# Design review: a minibinder against a cupin type-2 domain

The target was a cupin type-2 domain-containing protein, possibly represented here by a single domain.

Target sequence: MIINPENVPSRTSSIYPAEFQPLVIGRVKQALGNAAGLRNFGVNLVTLAPGSCSALRHWHTKQDEFIYLIQGEVTLVTNAGEQILKPGMMAGFAAGKADGHQLVNHSQALVVYLEVGDRTADDEAYYPDDDLVAKSDAGGNRIFTHQDGALYET

The site spanned several strands and their neighboring loops, and the starting design was an 81-residue minibinder.

Starting binder: MSIKSLIVQIIFLFESLAKSIARFYKLLKSGGGKKKKKKKSDSYDFFDDYDDGVTLESAKKDIKTNAKNIFKYLKKLLASQ

A model of the two together, with the target as the first chain:
């Protein structure tokens, strides 16, 4: 199925607890995988305005992630530090590798990248820089907790 | 953030607002063709791709988010003068 991004709705809201939402202001996602009827993994086109981030720096226990940079220069942050990616560069983040990753737009222009992630059930995400853990409930909804297990207010 | 970066961000947020408003009115004009979906978890890093479309609720939420963020960034720009 051919996808024209102009026909794919944009999403700008986030489910992060309120104190973390400022990090993703200026992030827009378009669910390309959903537009094509894909079910086993997700594919989003993501646009980051200057100062915006892909996410809090994190890693997954069960879900693989992959990104492909289409436009602009973005900073990849990992345990090894910061590295600038340029258009055409890619990165993969294997499930279970505790190497927190994040893209940050430190430039003065828009950044556009493709992100791909699988939908393996019972996944958890850990955030090395923040008091935050993400878990999945039985319905597939994300539940956010503090590192000690206490719930965030919804 | 430089003044240039703030301006690029603000322009982008206005474009996002315009798109979310247009989507809201398009959904409103189509009338009861789509039922309200239960809230789906948005994976900050995890895709919930079983959502079969954009709802009136999601468009309304995006309008509110975009408007709030425009105001925040306009304040930042004015403070940088």
């Amino acid at each position: 199925m051919i996808i024209n991004p102009e026909n794919v709705p944009s999403r700008t809201s986030s489910i992060y607890p309120a104190e973390f939402q400022p990090l993703v202001i200026g992030r827009v996602k378009q669910a390309l995988g959903n537009a094509a009827g894909l079910r086993n993994f997700g594919v989003n086109l993501v646009t980051l305005a200057p100062g915006s981030c892909s996410a809090l720096r994190h890693w997954h226990t069960k879900q693989d992630e992959f990104i492909y940079l289409i436009q602009g220069e973005v900073t990849l942050v990992t345990n090894a530090g910061e590295q600038i990616l340029k258009p055409g560069m890619m990165a993969g983040f294997a499930a279970g590798k505790a190497d927190g990753h994040q893209l940050v737009n430190h430039s003065q222009a828009l950044v556009v990248y493709l992100e791909v992630g699988d939908r393996t059930a019972d996944d958890e995400a850990y955030y090395p820089d923040d008091d935050l853990v993400a878990k999945s409930d039985a319905g597939g909804n994300r539940i956010f907790t503090h590192q000690d297990g206490a719930l965030y207010e919804t | 953030m430089s003044i240039k970066s703030l301006i690029v961000q603000i322009i982008f947020l206005f474009e996002s607002l315009a798109k979310s408003i247009a989507r809201f009115y398009k959904l409103l004009k189509s009338g009861g063709g789509k039922k309200k979906k239960k809230k789906k978890s948005d994976s900050y890093d995890f895709f919930d791709d079983y959502d079969d479309g954009v709802t009136l609720e999601s468009a309304k939420k995006d309008i509110k988010t975009n408007a709030k963020n425009i105001f925040k960034y306009l304040k930042k720009l004015l403070a940088s003068q």

The binder's first helix lay against target residues G26, V28, A49 and P50, while its third met R11, T12, S13 and I25. Its second helix and the following loop reached target residues including H60, E115, R119 and R142. All structures and binding effects described here were computed, not measured.

## 1. D42W + F47N

D42W + F47N was predicted to stabilize the complex relative to the starting design and became the current lead. In the binder's second helix, D42 had formed a salt bridge with target R11, whereas tryptophan only grazed target N141. In the loop, F47 had packed against target G42, N44 and E115 through G117, whereas asparagine only brushed target K29.

The binder shifted, and its D45 gained a salt bridge with target R119 and its D48 a backbone hydrogen bond with target I15. The benefit may have come from this rearrangement, and neither mutation could be credited alone.

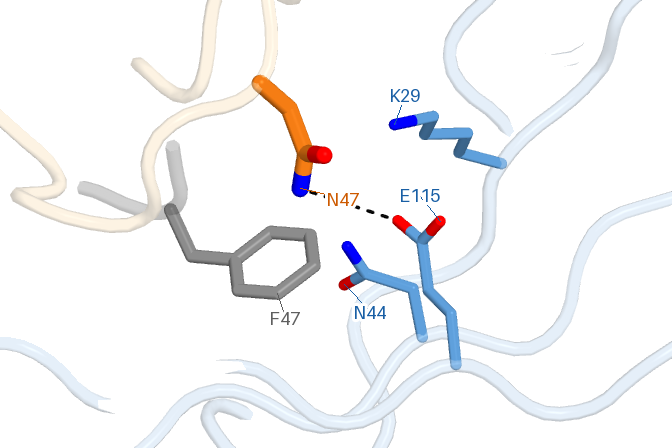
F47N near target K29, N44 and E115, with the old binder overlaid on the new pose, the old side chain in gray, the new in orange and target residues in blue. In every panel, a dashed line is a polar contact in that particular model; the discussion ignores those that don't recur across predictions.

## 2. S41L + Y44Q

Reduced affinity was expected for S41L + Y44Q, and the pair was dropped. In the second helix, leucine turned serine's glancing contact with target G140 into packing. Binder Y44 had rested against target R119 and G140, while glutamine met Y127 and F144, hydrogen-bonding to the former. The binder moved and lost its salt bridges to target R119 and K29, which may have outweighed the new contacts.

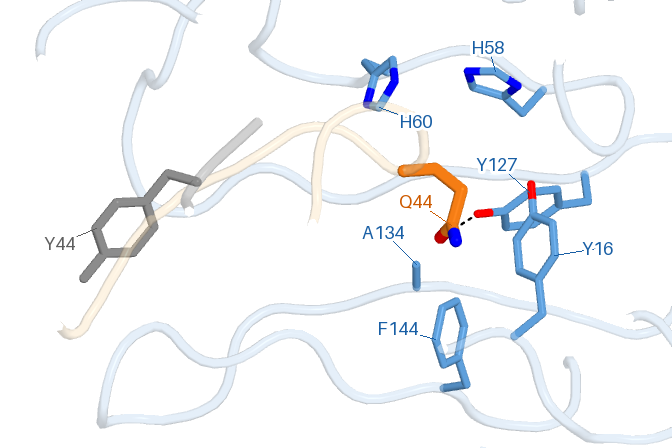
Y44Q near target Y16, H58, H60, Y127 and F144, with the old binder overlaid on the new pose.

## 3. F46P

F46P was predicted to destabilize the complex and was not kept. This binder loop position made only light contact either way, with target Q63 and R142 before and Y127 after. Proline restricts the backbone, which could explain why the pose changed and the bonds to target R119 and I15 disappeared.

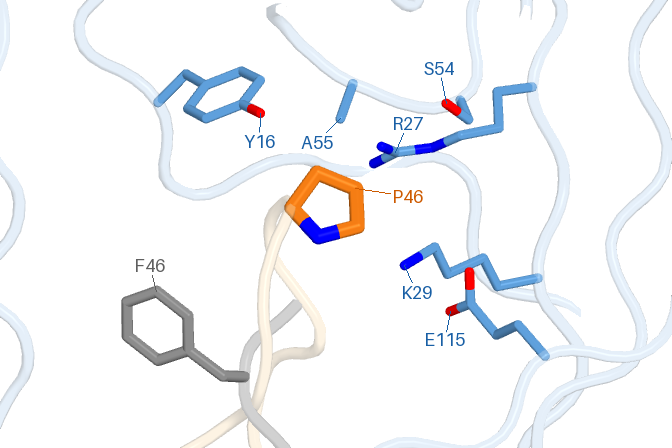
F46P near target Y16, R27, K29 and E115, with the old binder overlaid on the new pose.

## 4. Q9M

Q9M was expected to enhance affinity and was carried forward. In the first helix, glutamine had hydrogen-bonded to the backbone of target I25 and rested against A49. Methionine gave up that bond and packed against target G26 and A49. A flexible, nonpolar side chain probably suited this surface of small residues, although binder D62 lost hydrogen bonds to the target backbone elsewhere.

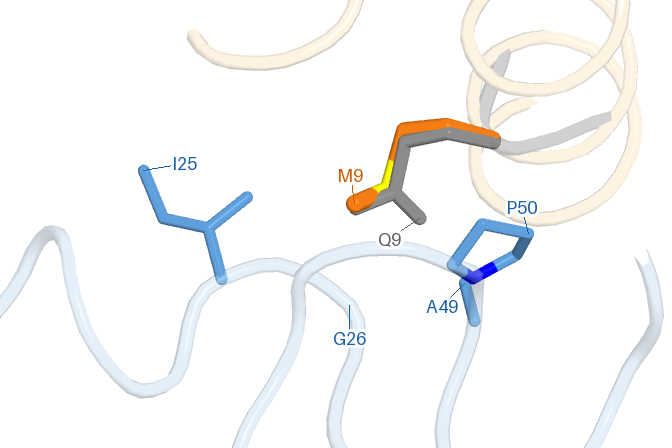
Q9M beside target I25, G26, A49 and P50.

## 5. F46L

F46L left predicted stability essentially unchanged, so the current lead stood. In that lead's model, binder F46 now lay against target E65, E115, V116 and G117. Leucine kept the E65 and E115 contacts in a shifted pose, and its backbone hydrogen-bonded to target K29. A smaller hydrophobic side chain apparently sufficed here.

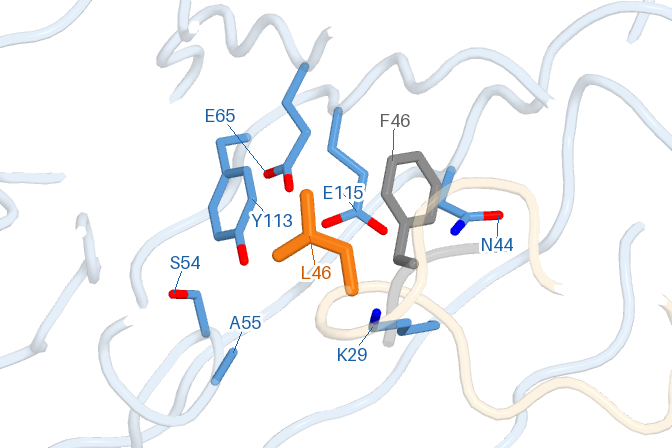
F46L among target K29, N44, E65, Y113 and E115.

## 6. F12Y

No appreciable change in affinity was expected from F12Y, which was not adopted. In the first helix, F12 covered target G26, V28, T47, A49 and L110, and tyrosine retained all but G26. The shared aromatic ring probably served this largely nonpolar patch, with the hydroxyl adding no evident benefit.

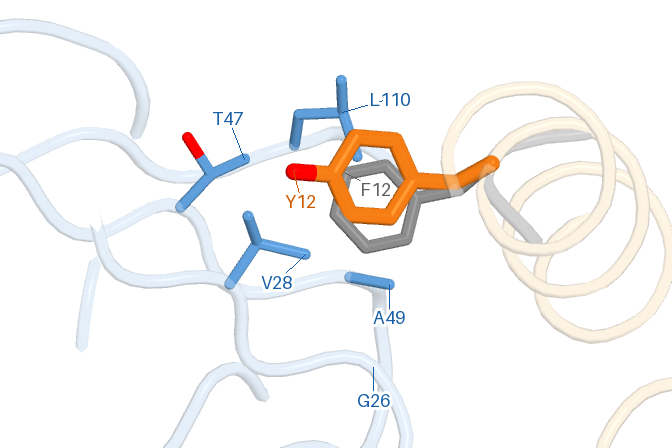
F12Y against target G26, V28, T47, A49 and L110.

## 7. D45N + D48P

D45N + D48P was predicted to stabilize the complex and became the current lead. Position 45, in the second helix, touched the target only lightly before and after. In the loop, D48 had engaged target S14, I15 and Y16 and formed a salt bridge with R27. Proline instead settled against target H60, A134, R142 and F144 as the binder shifted, and binder N47 gained a hydrogen bond to target K29.

Proline's nonpolar ring plausibly suited that partly aromatic surface, but its contribution could not be separated from that of D45N.

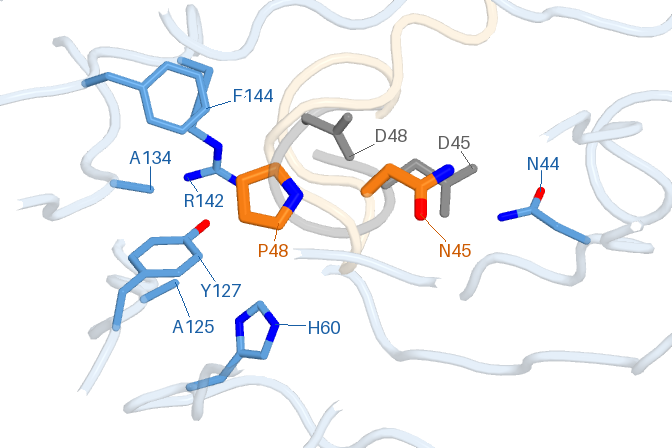
D45N + D48P with target N44, H60, Y127, A134, R142 and F144.

## 8. F46Q

A large reduction in affinity was expected for F46Q, and it was discarded. Binder F46 had packed against target G42, E65 and E115 through G117, with a backbone hydrogen bond to H60. Glutamine merely skimmed target R142, and the displaced binder lost contacts with target I25 and K29. A polar amide seemed unable to anchor the loop as the ring had.

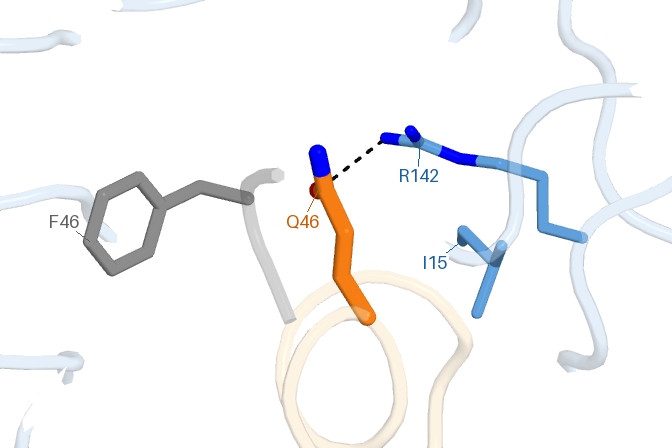
F46Q near target I15 and R142, with the old binder overlaid on the new pose.

## 9. S5F

S5F was predicted to destabilize the complex severely, so serine stayed. Both side chains rested on target P50 from the first helix, and phenylalanine also reached G51. However, binder M1 lost its contact with P50, and binder S2 its hydrogen bond to target Q108. The bulky ring may have kept the binder's N-terminus from seating closely.

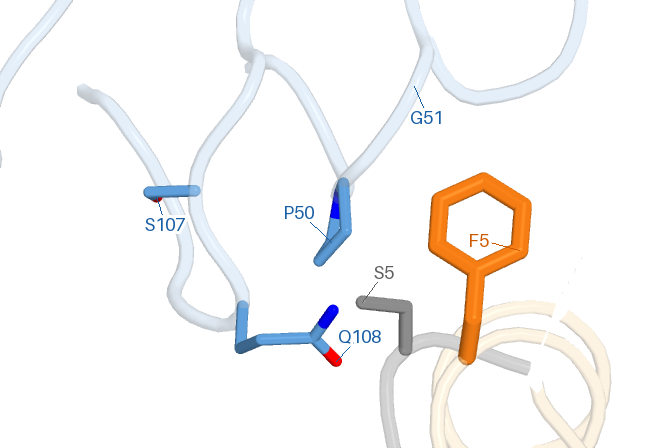
S5F beside target P50, G51, S107 and Q108.

## 10. S43Y + F46P

S43Y + F46P was expected to reduce affinity sharply and was set aside. In the second helix, S43 had hydrogen-bonded to target G140 and R142, while binder F46 had occupied the patch around target E115. Neither replacement held a lasting contact, and the binder moved. Losing both attachments probably mattered, though their shares were unresolved.

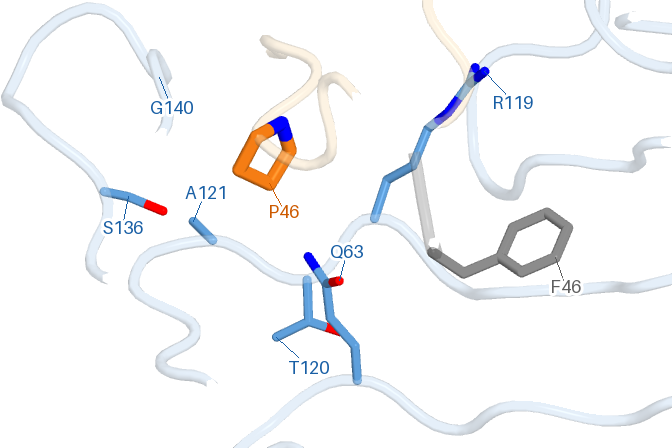
F46P near target Q63, R119, T120 and A121, with the old binder overlaid on the new pose.

## 11. N47F

The reversion N47F was predicted to leave stability about the same, and asparagine was retained. Phenylalanine replaced this loop residue's hydrogen bonds to target K29 and E115 with packing against E115, and binder F46 lost its backbone bond to target H60. Polar and nonpolar contacts appeared to be roughly interchangeable at position 47 in this setting.

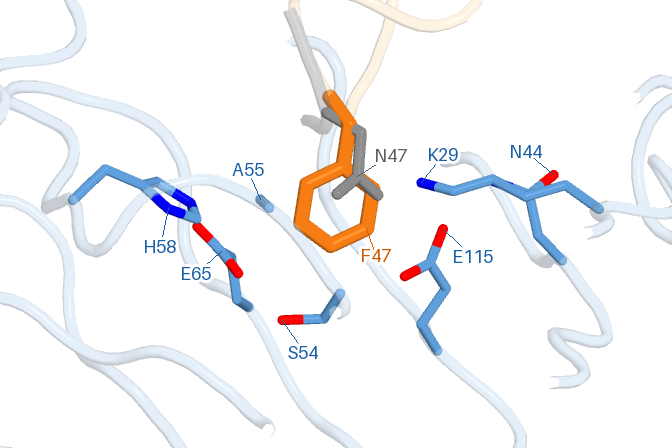
N47F among target K29, N44, H58, E65 and E115.

## 12. F46Y

F46Y was predicted to destabilize the complex, leaving the current lead in place. Tyrosine left the patch around target E65 and E115 and only brushed G140 and N141. The binder's loop found other partners, with its P48 now against target I15. Since leucine had been tolerated earlier, the polar hydroxyl or its added length was a likely cause.

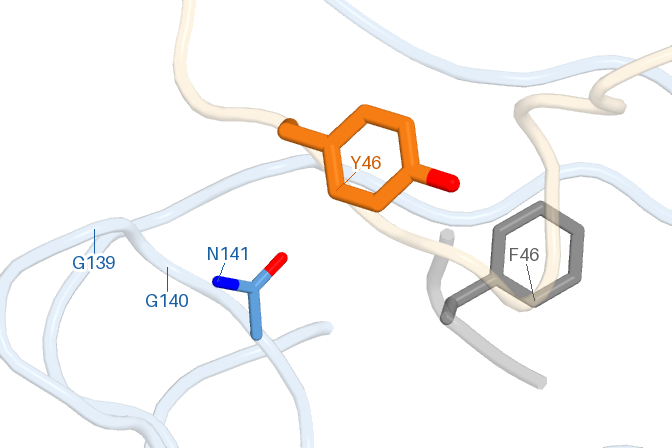
F46Y near target G139, G140 and N141, with the old binder overlaid on the new pose.

## 13. N45D + F46P

Affinity was expected to fall with N45D + F46P, so neither mutation was kept. Proline preserved the backbone bond to target H60 and packing against E115 and G117, but lost G42, E65 and V116. Where binder N45 had made only light contact, aspartate formed a salt bridge with target K29 and a hydrogen bond with target N44, while approaching the negatively charged E115. Repulsion, reduced packing or both may have outweighed the new bonds.

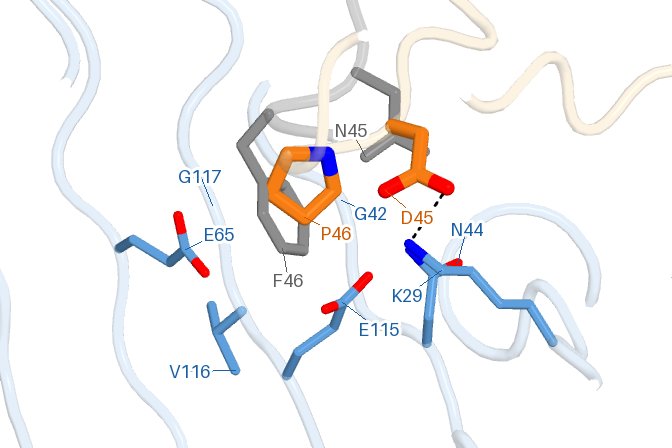
N45D + F46P with target K29, N44, E65, E115 and G117.

## 14. G53S

G53S was expected to enhance affinity and joined the current lead. This binder loop residue kept its backbone hydrogen bond to target R11 and added a bond from its new hydroxyl. Binder W42 also gained packing against target A121. The extra bond, perhaps helped by a less flexible backbone, was a plausible source of the gain.

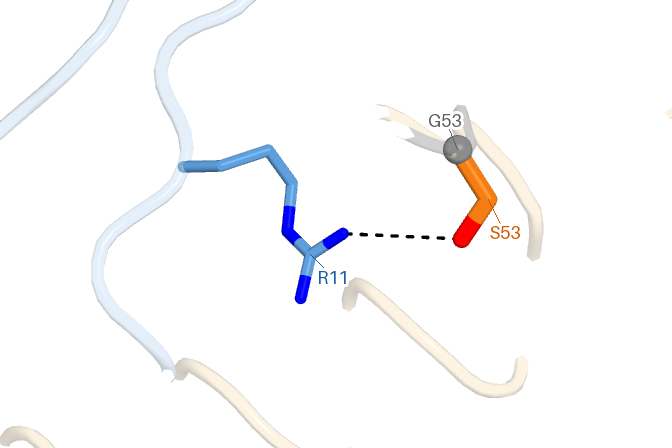
G53S beside target R11.

## 15. L13E

Strong destabilization of the complex was predicted for L13E, and it was rejected. Leucine, in the first helix, had only grazed target I25 and G26, whereas glutamate hydrogen-bonded to target T12. Meanwhile, binder S2 and K4 lost contact with target Q108, and binder V8 with target P50. Accommodating the charge may have pulled the helix out of position.

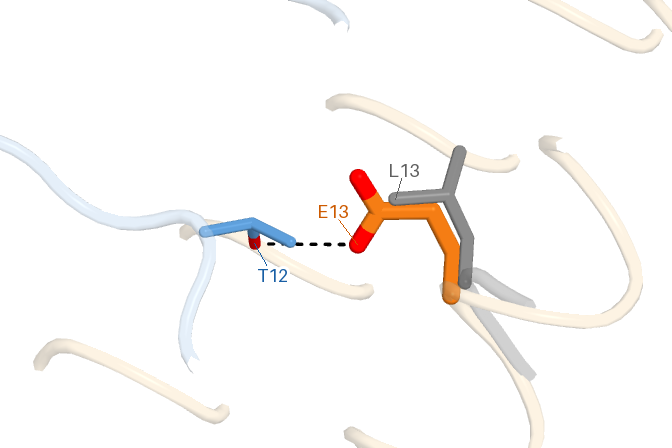
L13E near target T12, with the old binder overlaid on the new pose.

## 16. F46R + P48I

F46R + P48I was expected to reduce affinity and was not carried forward. These binder loop positions had covered the patches around target E115 and F144, respectively, and neither replacement maintained contact with the target. Arginine found no salt bridge despite the target's acidic E65 and E115. Its charge, the loss of proline's rigidity or both could have unseated the loop.

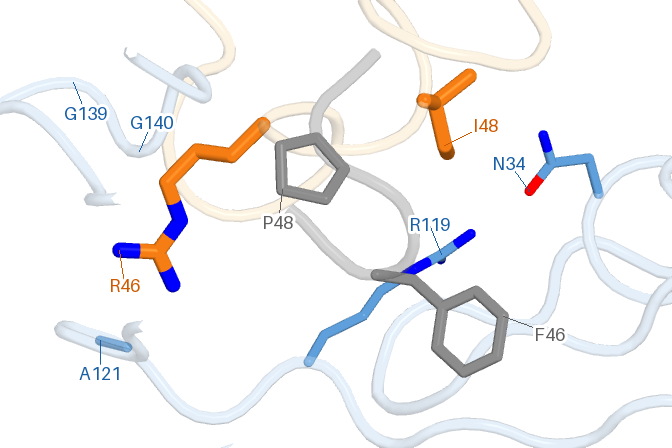
F46R + P48I near target N34, R119, A121, G139 and G140, with the old binder overlaid on the new pose.

## Final design

The best design came from trial 14 and carried Q9M + D42W + D45N + F47N + D48P + G53S. It was predicted to form a much more stable complex than the starting design, and its interface was modelled with confidence.

Final binder: MSIKSLIVMIIFLFESLAKSIARFYKLLKSGGGKKKKKKKSWSYNFNPDYDDSVTLESAKKDIKTNAKNIFKYLKKLLASQ

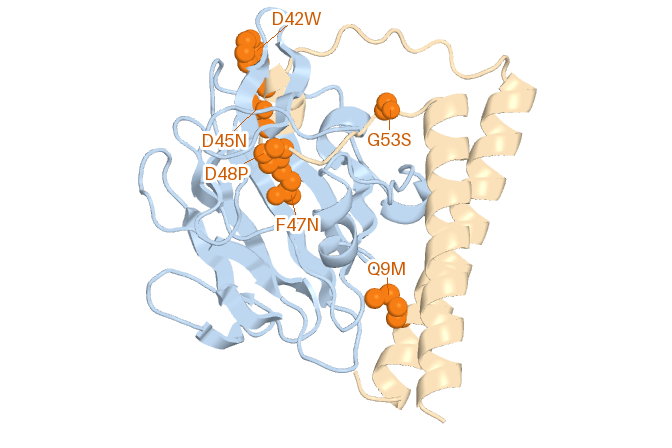
The whole final complex, with the target in pale blue, the binder in pale orange and side chains that differ from the start as orange spheres.

## What this target wants from a binder

In the binder's first helix, the predictions favored nonpolar packing: methionine at 9 against target I25, G26 and A49, and phenylalanine or tyrosine at 12 over target V28 and L110. They strongly disfavored bulky phenylalanine in place of serine at 5 and charged glutamate in place of leucine at 13.

In the binder's loop, they favored a hydrophobic residue at 46 against target E65 and E115. Phenylalanine served, and leucine matched it in an earlier lead, while every variant carrying glutamine, tyrosine, proline or arginine there fared worse. Proline at 48, against target H60 and F144, was favored together with asparagine at 45. Position 47 accepted asparagine or phenylalanine, and tryptophan at 42 was never tested alone.

Along target R11 through S14, the favored design relied on polar side chains, including binder D49, D51, S53 and D62, of which only S53 was tested directly. Overall, the predictions favored keeping these regions seated together, since a new local contact often failed to pay off when established contacts were lost elsewhere.